# Editing a minibinder against an ArsR/SmtB family transcription factor

The starting design is a three-helix, 63-residue minibinder set against an ArsR/SmtB family transcription factor from Pseudomonadota. All structures and binding effects described here are computed, not measured.

Target sequence: MSDVHSNLEDVSRFFRALADEGRLQLLMLLENGEKSVTELTELSGEKMVNVSARLRELLYHRLVMRRRQGRKMIYSLADNHVADIIRNACEHINEDH

Starting design: MSEIKEKLIDIAEDMLDVPFETVIKIIGEEAVERGLSPEAFREIYKRIKEIYEEAEKEEEEEQ

Computed backbone of the complex, before any changes:
């Protein structure tokens, strides 16, 4: 049973973590599937060091998860809730209201 | 203990599919840009080399 009032600070922190364009760009790139740091670097056009640093920030905020596949570090959205939030935000922006 | 040193080592772990020489060049340029001492970079270099050697060993054992 969730306690909405006790979660207010945590949910606020979650949305503040999403409000960075660099981090948000990476989250949006992960929406359609997991990707390696090299793939995210190519898709974002950012320096690999910066991509990696932002991914580790997202990991700290529990917005992404990672797994090692041989030498590749593969990142994905942390769960379906994060994915749904990103998708819904994009759909909202593209809708006429 | 330098926070930047630990961050650069962590970043290198995201790049194990990139050749060691390339990663060292990338991390070295970032270390210089951030003003790390030569000794701090030597520690970073040694740690990254160890990480690459362990990854190579793991691949050999799985093959």
């Amino acid at each position: 049973m969730s306690d909405v009032h006790s979660n207010l600070e945590d949910v606020s922190r979650f949305f503040r973590a999403l409000a960075d364009e660099g981090r948000l760009q990476l989250l949006m790139l992960l929406e359609n599937g997991e990707k390696s740091v090299t793939e995210l670097t190519e898709l974002s056009g950012e320096k690999m060091v910066n991509v990696s640093a932002r991914l580790r920030e997202l990991l700290y905020h529990r917005l992404v998860m990672r797994r090692r596949q041989g030498r590749k570090m593969i990142y994905s959205l942390a769960d379906n809730h994060v994915a749904d939030i990103i998708r819904n935000a994009c759909e909202h922006i593209n809708e006429d209201h | 203990m330098s926070e930047i040193k630990e961050k650069l080592i962590d970043i290198a772990e995201d790049m194990l599919d990139v050749p060691f020489e390339t990663v060292i060049k990338i991390i070295g340029e970032e270390a210089v840009e951030r003003g790390l001492s030569p000794e701090a970079f030597r520690e970073i270099y040694k740690r990254i080399k160890e990480i690459y050697e362990e990854a190579e060993k793991e691949e050999e054992e799985e093959q």

The binder's first helix lays I11 against target V49 and S52, while its D10 and D14 form salt bridges with target R56 and R66. The following loop, residues 15 to 18, touches target T38, M48, V49, R71 and K72. Helix 2 rests E30 on target V49, and helix 3 pairs E58 and E59 with target R68 and R71.

## Step 1: I11L/D17E

Adding I11L/D17E to the binder is predicted to weaken binding. In helix 1, leucine keeps the contact with target S52 but loses V49, while the loop glutamate reproduces the aspartate's contacts. The lost packing may be responsible, though neither edit is tested alone. The starting design is retained.

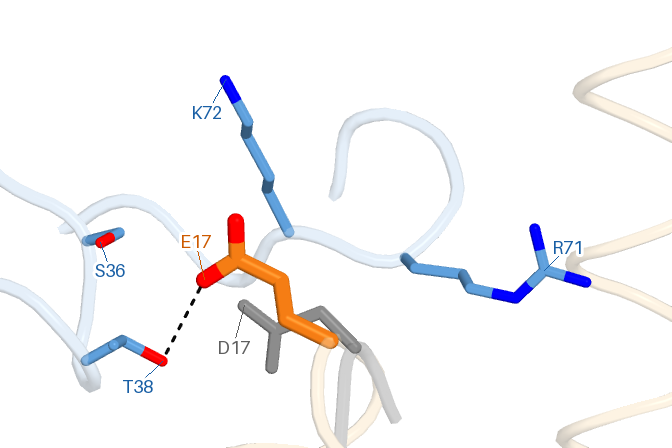
D17E beside target T38, R71 and K72, with the old side chain gray, the new one orange and target residues blue. The close-ups each come from a single predicted structure, whose polar contacts are dashed; a bond that most other predictions lack is treated as absent in the text.

## Step 2: L16D/D17Q

For L16D/D17Q, predicted affinity falls far below that of the starting design. Binder L16 originally lies against target R71, and D17 hydrogen-bonds to target T38. The variant cannot be placed reliably, so its contacts offer no explanation, and both edits are dropped.

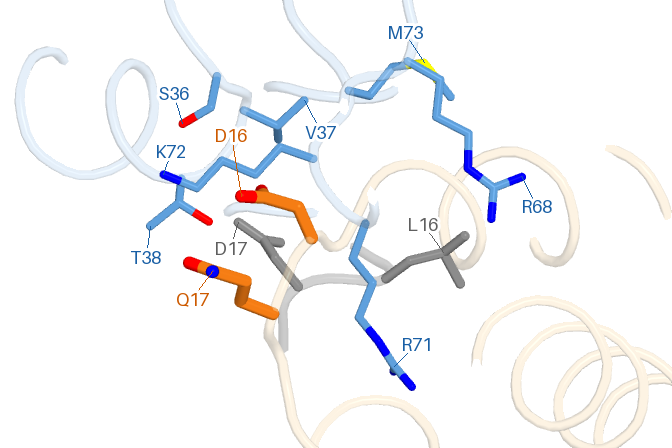
L16D/D17Q laid onto the earlier design's pose, near target T38, R68, R71 and K72.

## Step 3: L16T/D17E/A55V

The computed effect of L16T/D17E/A55V is favorable for binding. Threonine replaces leucine's packing with hydrogen bonds to target R68 and the R71 backbone, suggesting that a small polar group suits this site. Binder E17 preserves the aspartate's contacts. In helix 3, valine rests against target R68 and R71, which alanine only grazes, although binder E58 loses its salt bridge. The three edits are carried forward together.

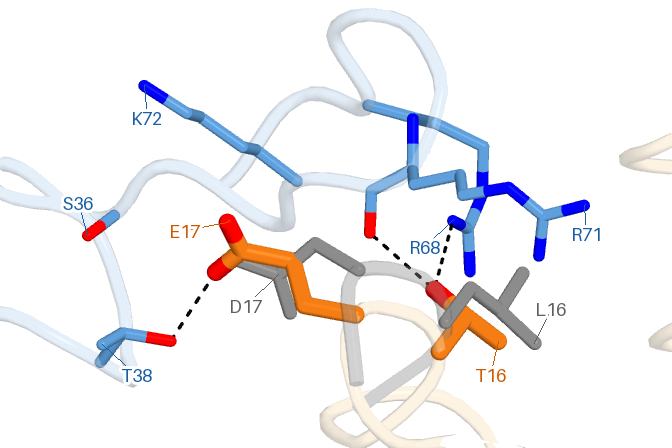
L16T and D17E with target T38, R68, R71 and K72.

## Step 4: D14N/T16F/E56D

Introducing D14N/T16F/E56D is expected to make binding much weaker. Neutral N14 gives up salt bridges to target R56 and R66 and a hydrogen bond to S52. Phenylalanine touches target R68, but its ring cannot replace threonine's hydrogen bond there, and binder E13 and V55 also lose hold of that arginine. New contacts, including a salt bridge from D56 to target R71, apparently do not compensate. The edits are discarded.

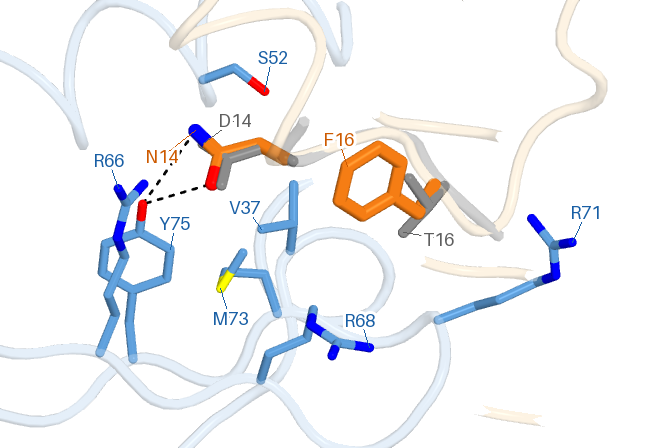
D14N and T16F among target S52, R66, R68, R71 and Y75.

## Step 5: K7Y/D14N

For K7Y/D14N, predicted affinity rises relative to the best design so far. In helix 1, K7 has no lasting partner, whereas tyrosine lies against target A53 and R56. N14 again forfeits its salt bridges but hydrogen-bonds to target Y75 and the S52 backbone, and binder E13 now pairs with target R66. Both edits are kept. D14N is thus tolerated here, which casts suspicion on T16F in step 4.

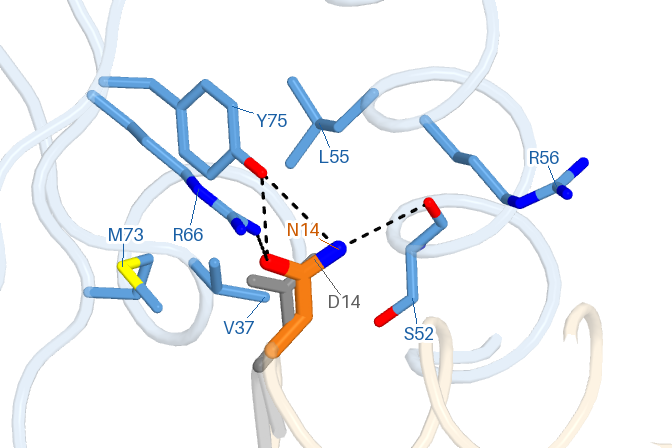
D14N with target S52, R56, R66 and Y75.

## Step 6: I4L/E56D

The modelled effect of I4L/E56D is roughly neutral for binding. Neither residue at binder position 4 engages the target steadily. D56 forms a salt bridge with target R71, which E56 only brushes, but exposed ion pairs often add little because water competes for them. Neither edit is kept.

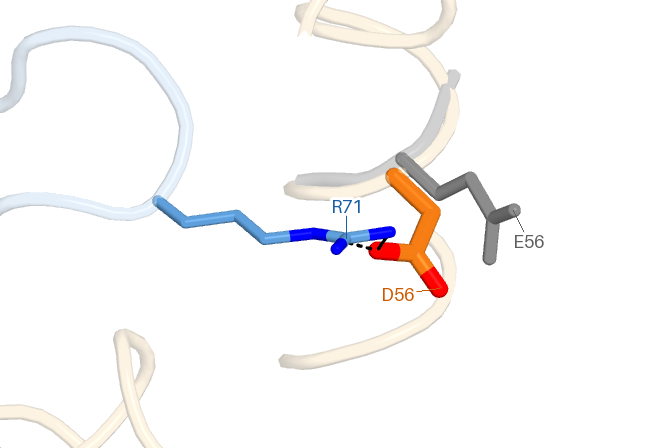
E56D next to target R71.

## Step 7: I11S/E17D

Adding I11S/E17D is predicted to weaken binding greatly. Isoleucine covers target V49, S52 and A53, while the small, polar serine hardly reaches them. D17 retains the glutamate's contacts, but binder E13 loses its salt bridge to target R66. Reduced nonpolar packing plausibly contributes, and the pair is rejected.

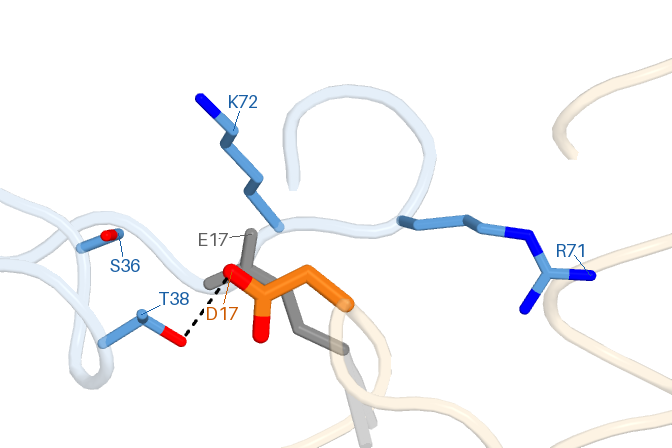
E17D beside target S36, T38, R71 and K72.

## Step 8: E13A/E56D

With E13A/E56D, computed affinity falls. Alanine in helix 1 keeps the backbone hydrogen bond to target R68 but has no charge to pair with R66. Binder D56 again bridges to target R71. Because E56D appears harmless in step 6, the missing glutamate at position 13 is the likelier cause. The best design so far stands.

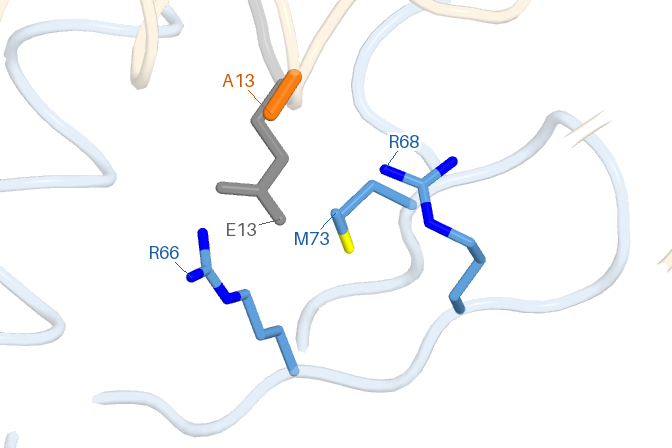
E13A with target R66, R68 and M73.

## Step 9: E17D/E56Y

The predicted effect of E17D/E56Y is unfavorable for binding. Tyrosine settles against target R71 and D17 keeps the glutamate's partners, yet binder E13 loses target R66 and N14 no longer packs against target S52. That salt bridge also disappears with E17D in step 7, hinting that the shorter side chain shifts helix 1. Both edits are set aside.

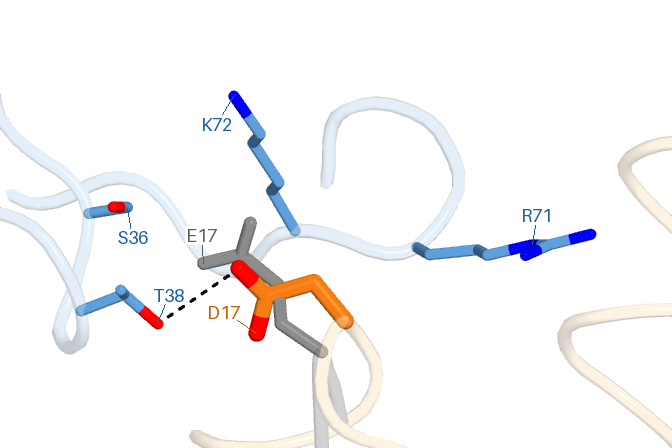
E17D near target T38, R71 and K72.

## Step 10: I11M/V55E/E58Q

Introducing I11M/V55E/E58Q is expected to make binding far weaker. The edits replace I11, which sits on target V49, S52 and A53, and V55, which sits on target R68 and R71, along with the marginally involved E58. No dependable bound arrangement emerges, so the cause is unresolved. None is retained.

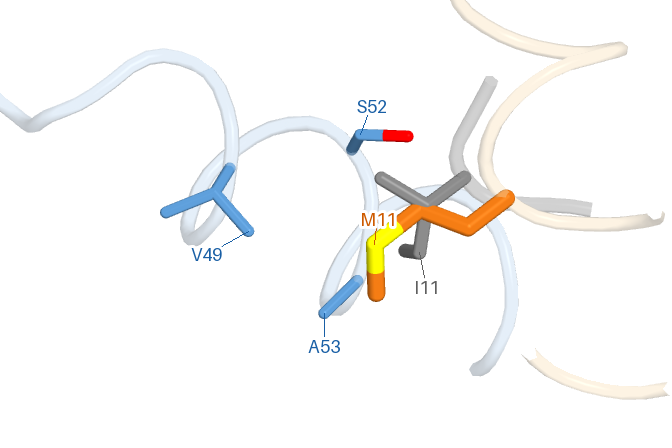
I11M with target V49, S52 and A53.

## Step 11: T16W/E17W/E59D

For T16W/E17W/E59D, predicted affinity drops steeply. Beforehand, binder T16 and E17 hydrogen-bond to target R68 and T38, and E59 pairs with target R71. Two tryptophans may be too bulky for this polar loop, but the variant's placement is too uncertain to tell. It is discarded.

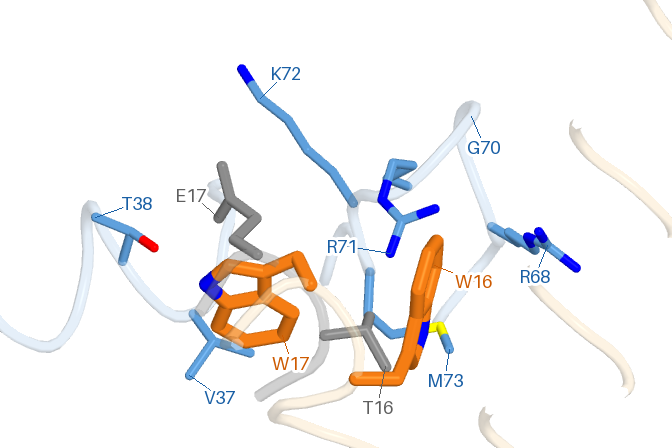
T16W and E17W near target T38, R68, R71 and K72.

## Step 12: I11L/Y52F

I11L/Y52F is computed to favor binding. Leucine leaves target V49, stays against S52 and A53, and adds a backbone hydrogen bond to S52. Binder I26 in helix 2 now covers target V49, a compensation absent in step 1 that may explain the different result. In helix 3, Y52F removes a faint contact with target R71. Both edits are carried forward, their separate contributions unknown.

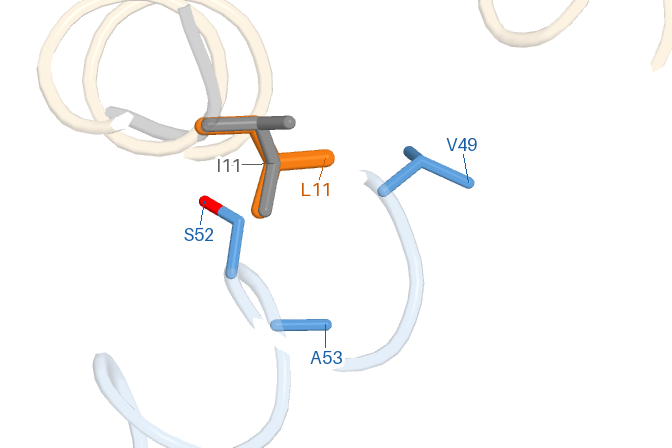
I11L beside target V49, S52 and A53.

## Step 13: L11I/V32A

Adding L11I/V32A is predicted to leave binding about the same. Isoleucine regains target V49 and keeps the backbone hydrogen bond to S52, while binder position 32 makes no stable contact either way. Both isomers seem acceptable at position 11, so leucine alone may not explain step 12. The best design so far keeps L11 and V32.

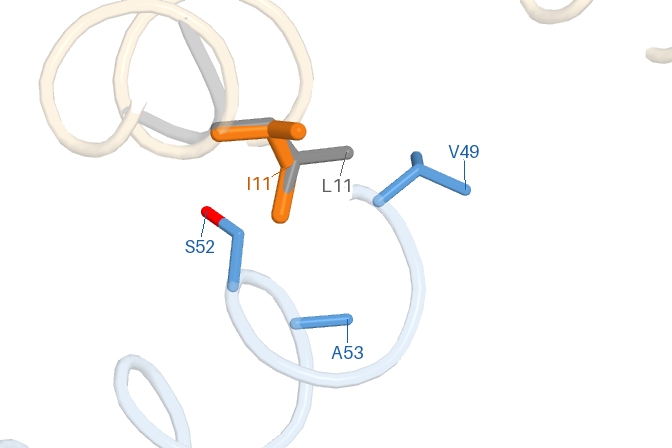
L11I with target V49, S52 and A53.

## Step 14: Y7L/V18L/E60K

For Y7L/V18L/E60K, modelled affinity falls sharply. L7 touches target A53 in place of tyrosine's contact with R56, and loop residue L18 loses valine's contact with target M48. Binder L11 shifts toward target M48 and V49, while position 60 stays uninvolved. Either lost contact could matter, and the edits are dropped.

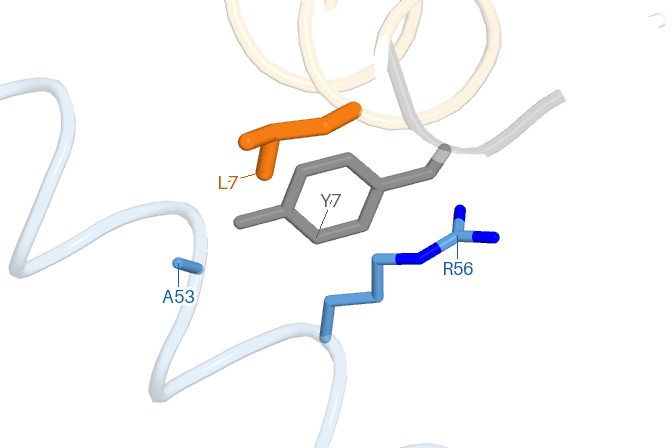
Y7L beside target A53 and R56.

## Step 15: E13A/E56D

On the current design, the predicted effect of E13A/E56D is strongly unfavorable. Alanine again loses target R66, and hydrogen bonds from binder L11 and N14 to target S52 disappear. Salt bridges from binder D10 to target R66 and from D56 to target R71 seem poor substitutes. The pair is rejected, reinforcing the case for E13.

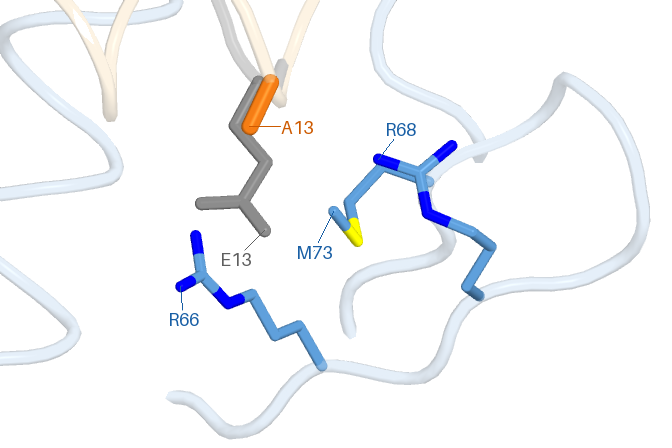
E13A near target R66, R68 and M73.

## Step 16: E59D/E60A

Introducing E59D/E60A is expected to make little difference to binding. Aspartate keeps the salt bridge to target R71 and also touches G70, suggesting that either acid serves at this end of helix 3. Binder position 60 has no steady partner before or after. The edits are not adopted.

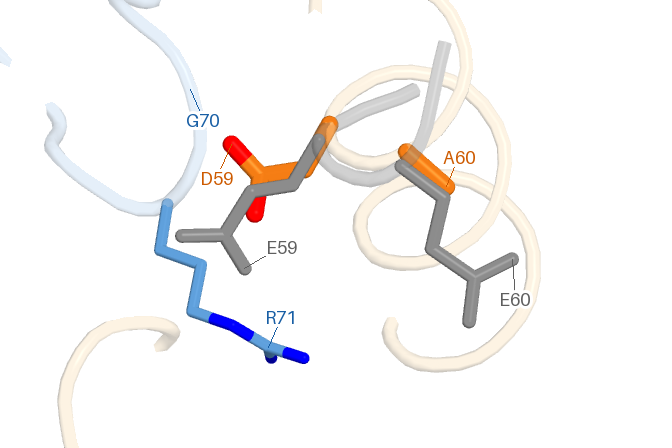
E59D and E60A with target G70 and R71.

## Step 17: T22E/I26L/R34Q

For T22E/I26L/R34Q, all in helix 2, predicted affinity stays about level. Leucine covers target V49 as isoleucine does, consistent with their similar nonpolar bulk, and binder positions 22 and 34 make no persistent contact. The best design so far is unchanged.

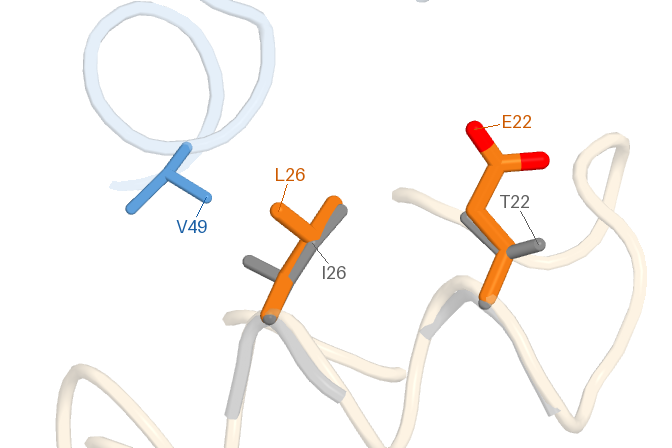
T22E and I26L with target V49.

## Step 18: L11Y/T16D

The computed effect of L11Y/T16D is highly unfavorable for binding. Tyrosine lies on target M48 and V49 instead of S52 and A53. D16 abandons target R68 and R71 to hydrogen-bond with V37, T38 and M73, while binder E17 loses its bond to target T38. The aspartate may pull the loop out of register, though the bulky tyrosine could also contribute. Neither edit is kept.

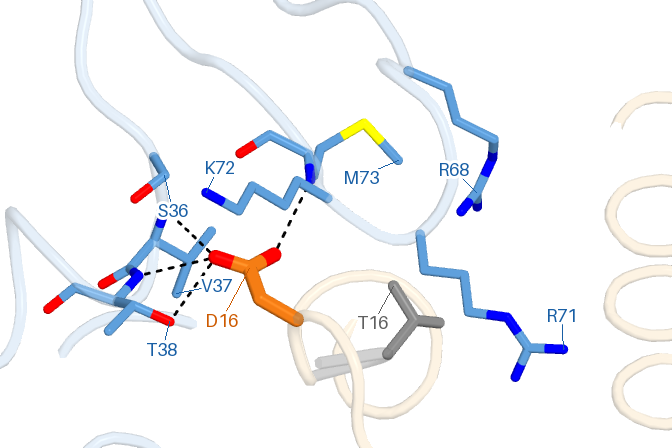
T16D among target V37, T38, R68, R71 and M73.

## The final design and what the target favors

The best design overall comes from step 12. It carries K7Y/I11L/D14N/L16T/D17E/Y52F/A55V and is predicted to bind far better than the start, with a confidently modelled interface.

Final design: MSEIKEYLIDLAENMTEVPFETVIKIIGEEAVERGLSPEAFREIYKRIKEIFEEVEKEEEEEQ

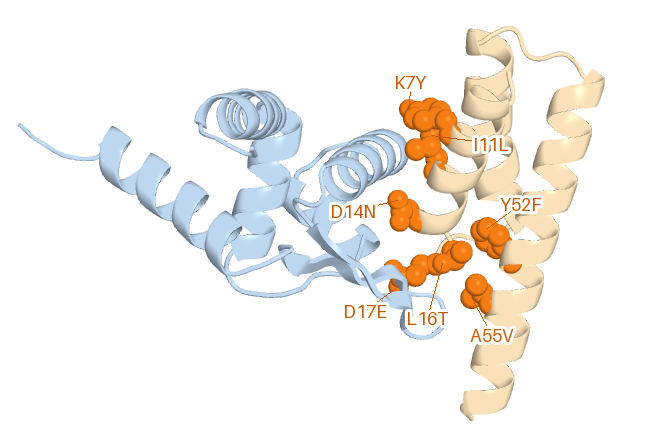
The final complex, with the target pale blue, the binder pale orange and side chains that differ from the start as orange spheres.

Because edits always come in groups, preferences at single positions are inferences. Along binder helix 1, the predictions favor tyrosine at 7 against target R56, leucine or isoleucine at 11 against target S52 and A53, and glutamate at 13 for target R66. Asparagine at 14 can supply hydrogen bonds to target S52 and Y75 without a charge.

In the binder's loop, they favor small, polar threonine at 16 for target R68 and R71, glutamate at 17 for target T38, and valine at 18 on target M48. Support comes from an aliphatic residue at 26 on target V49, valine at 55 against target R68 and R71, and either acid at 59 for target R71.

The predictions disfavor variants with aromatic residues or aspartate at binder position 16, with serine, methionine or tyrosine at 11, or without the acid at 13. An extra salt bridge from position 56 brings no predicted gain, so on this arginine-rich surface, well-placed packing and hydrogen bonds appear more useful than simply adding ion pairs.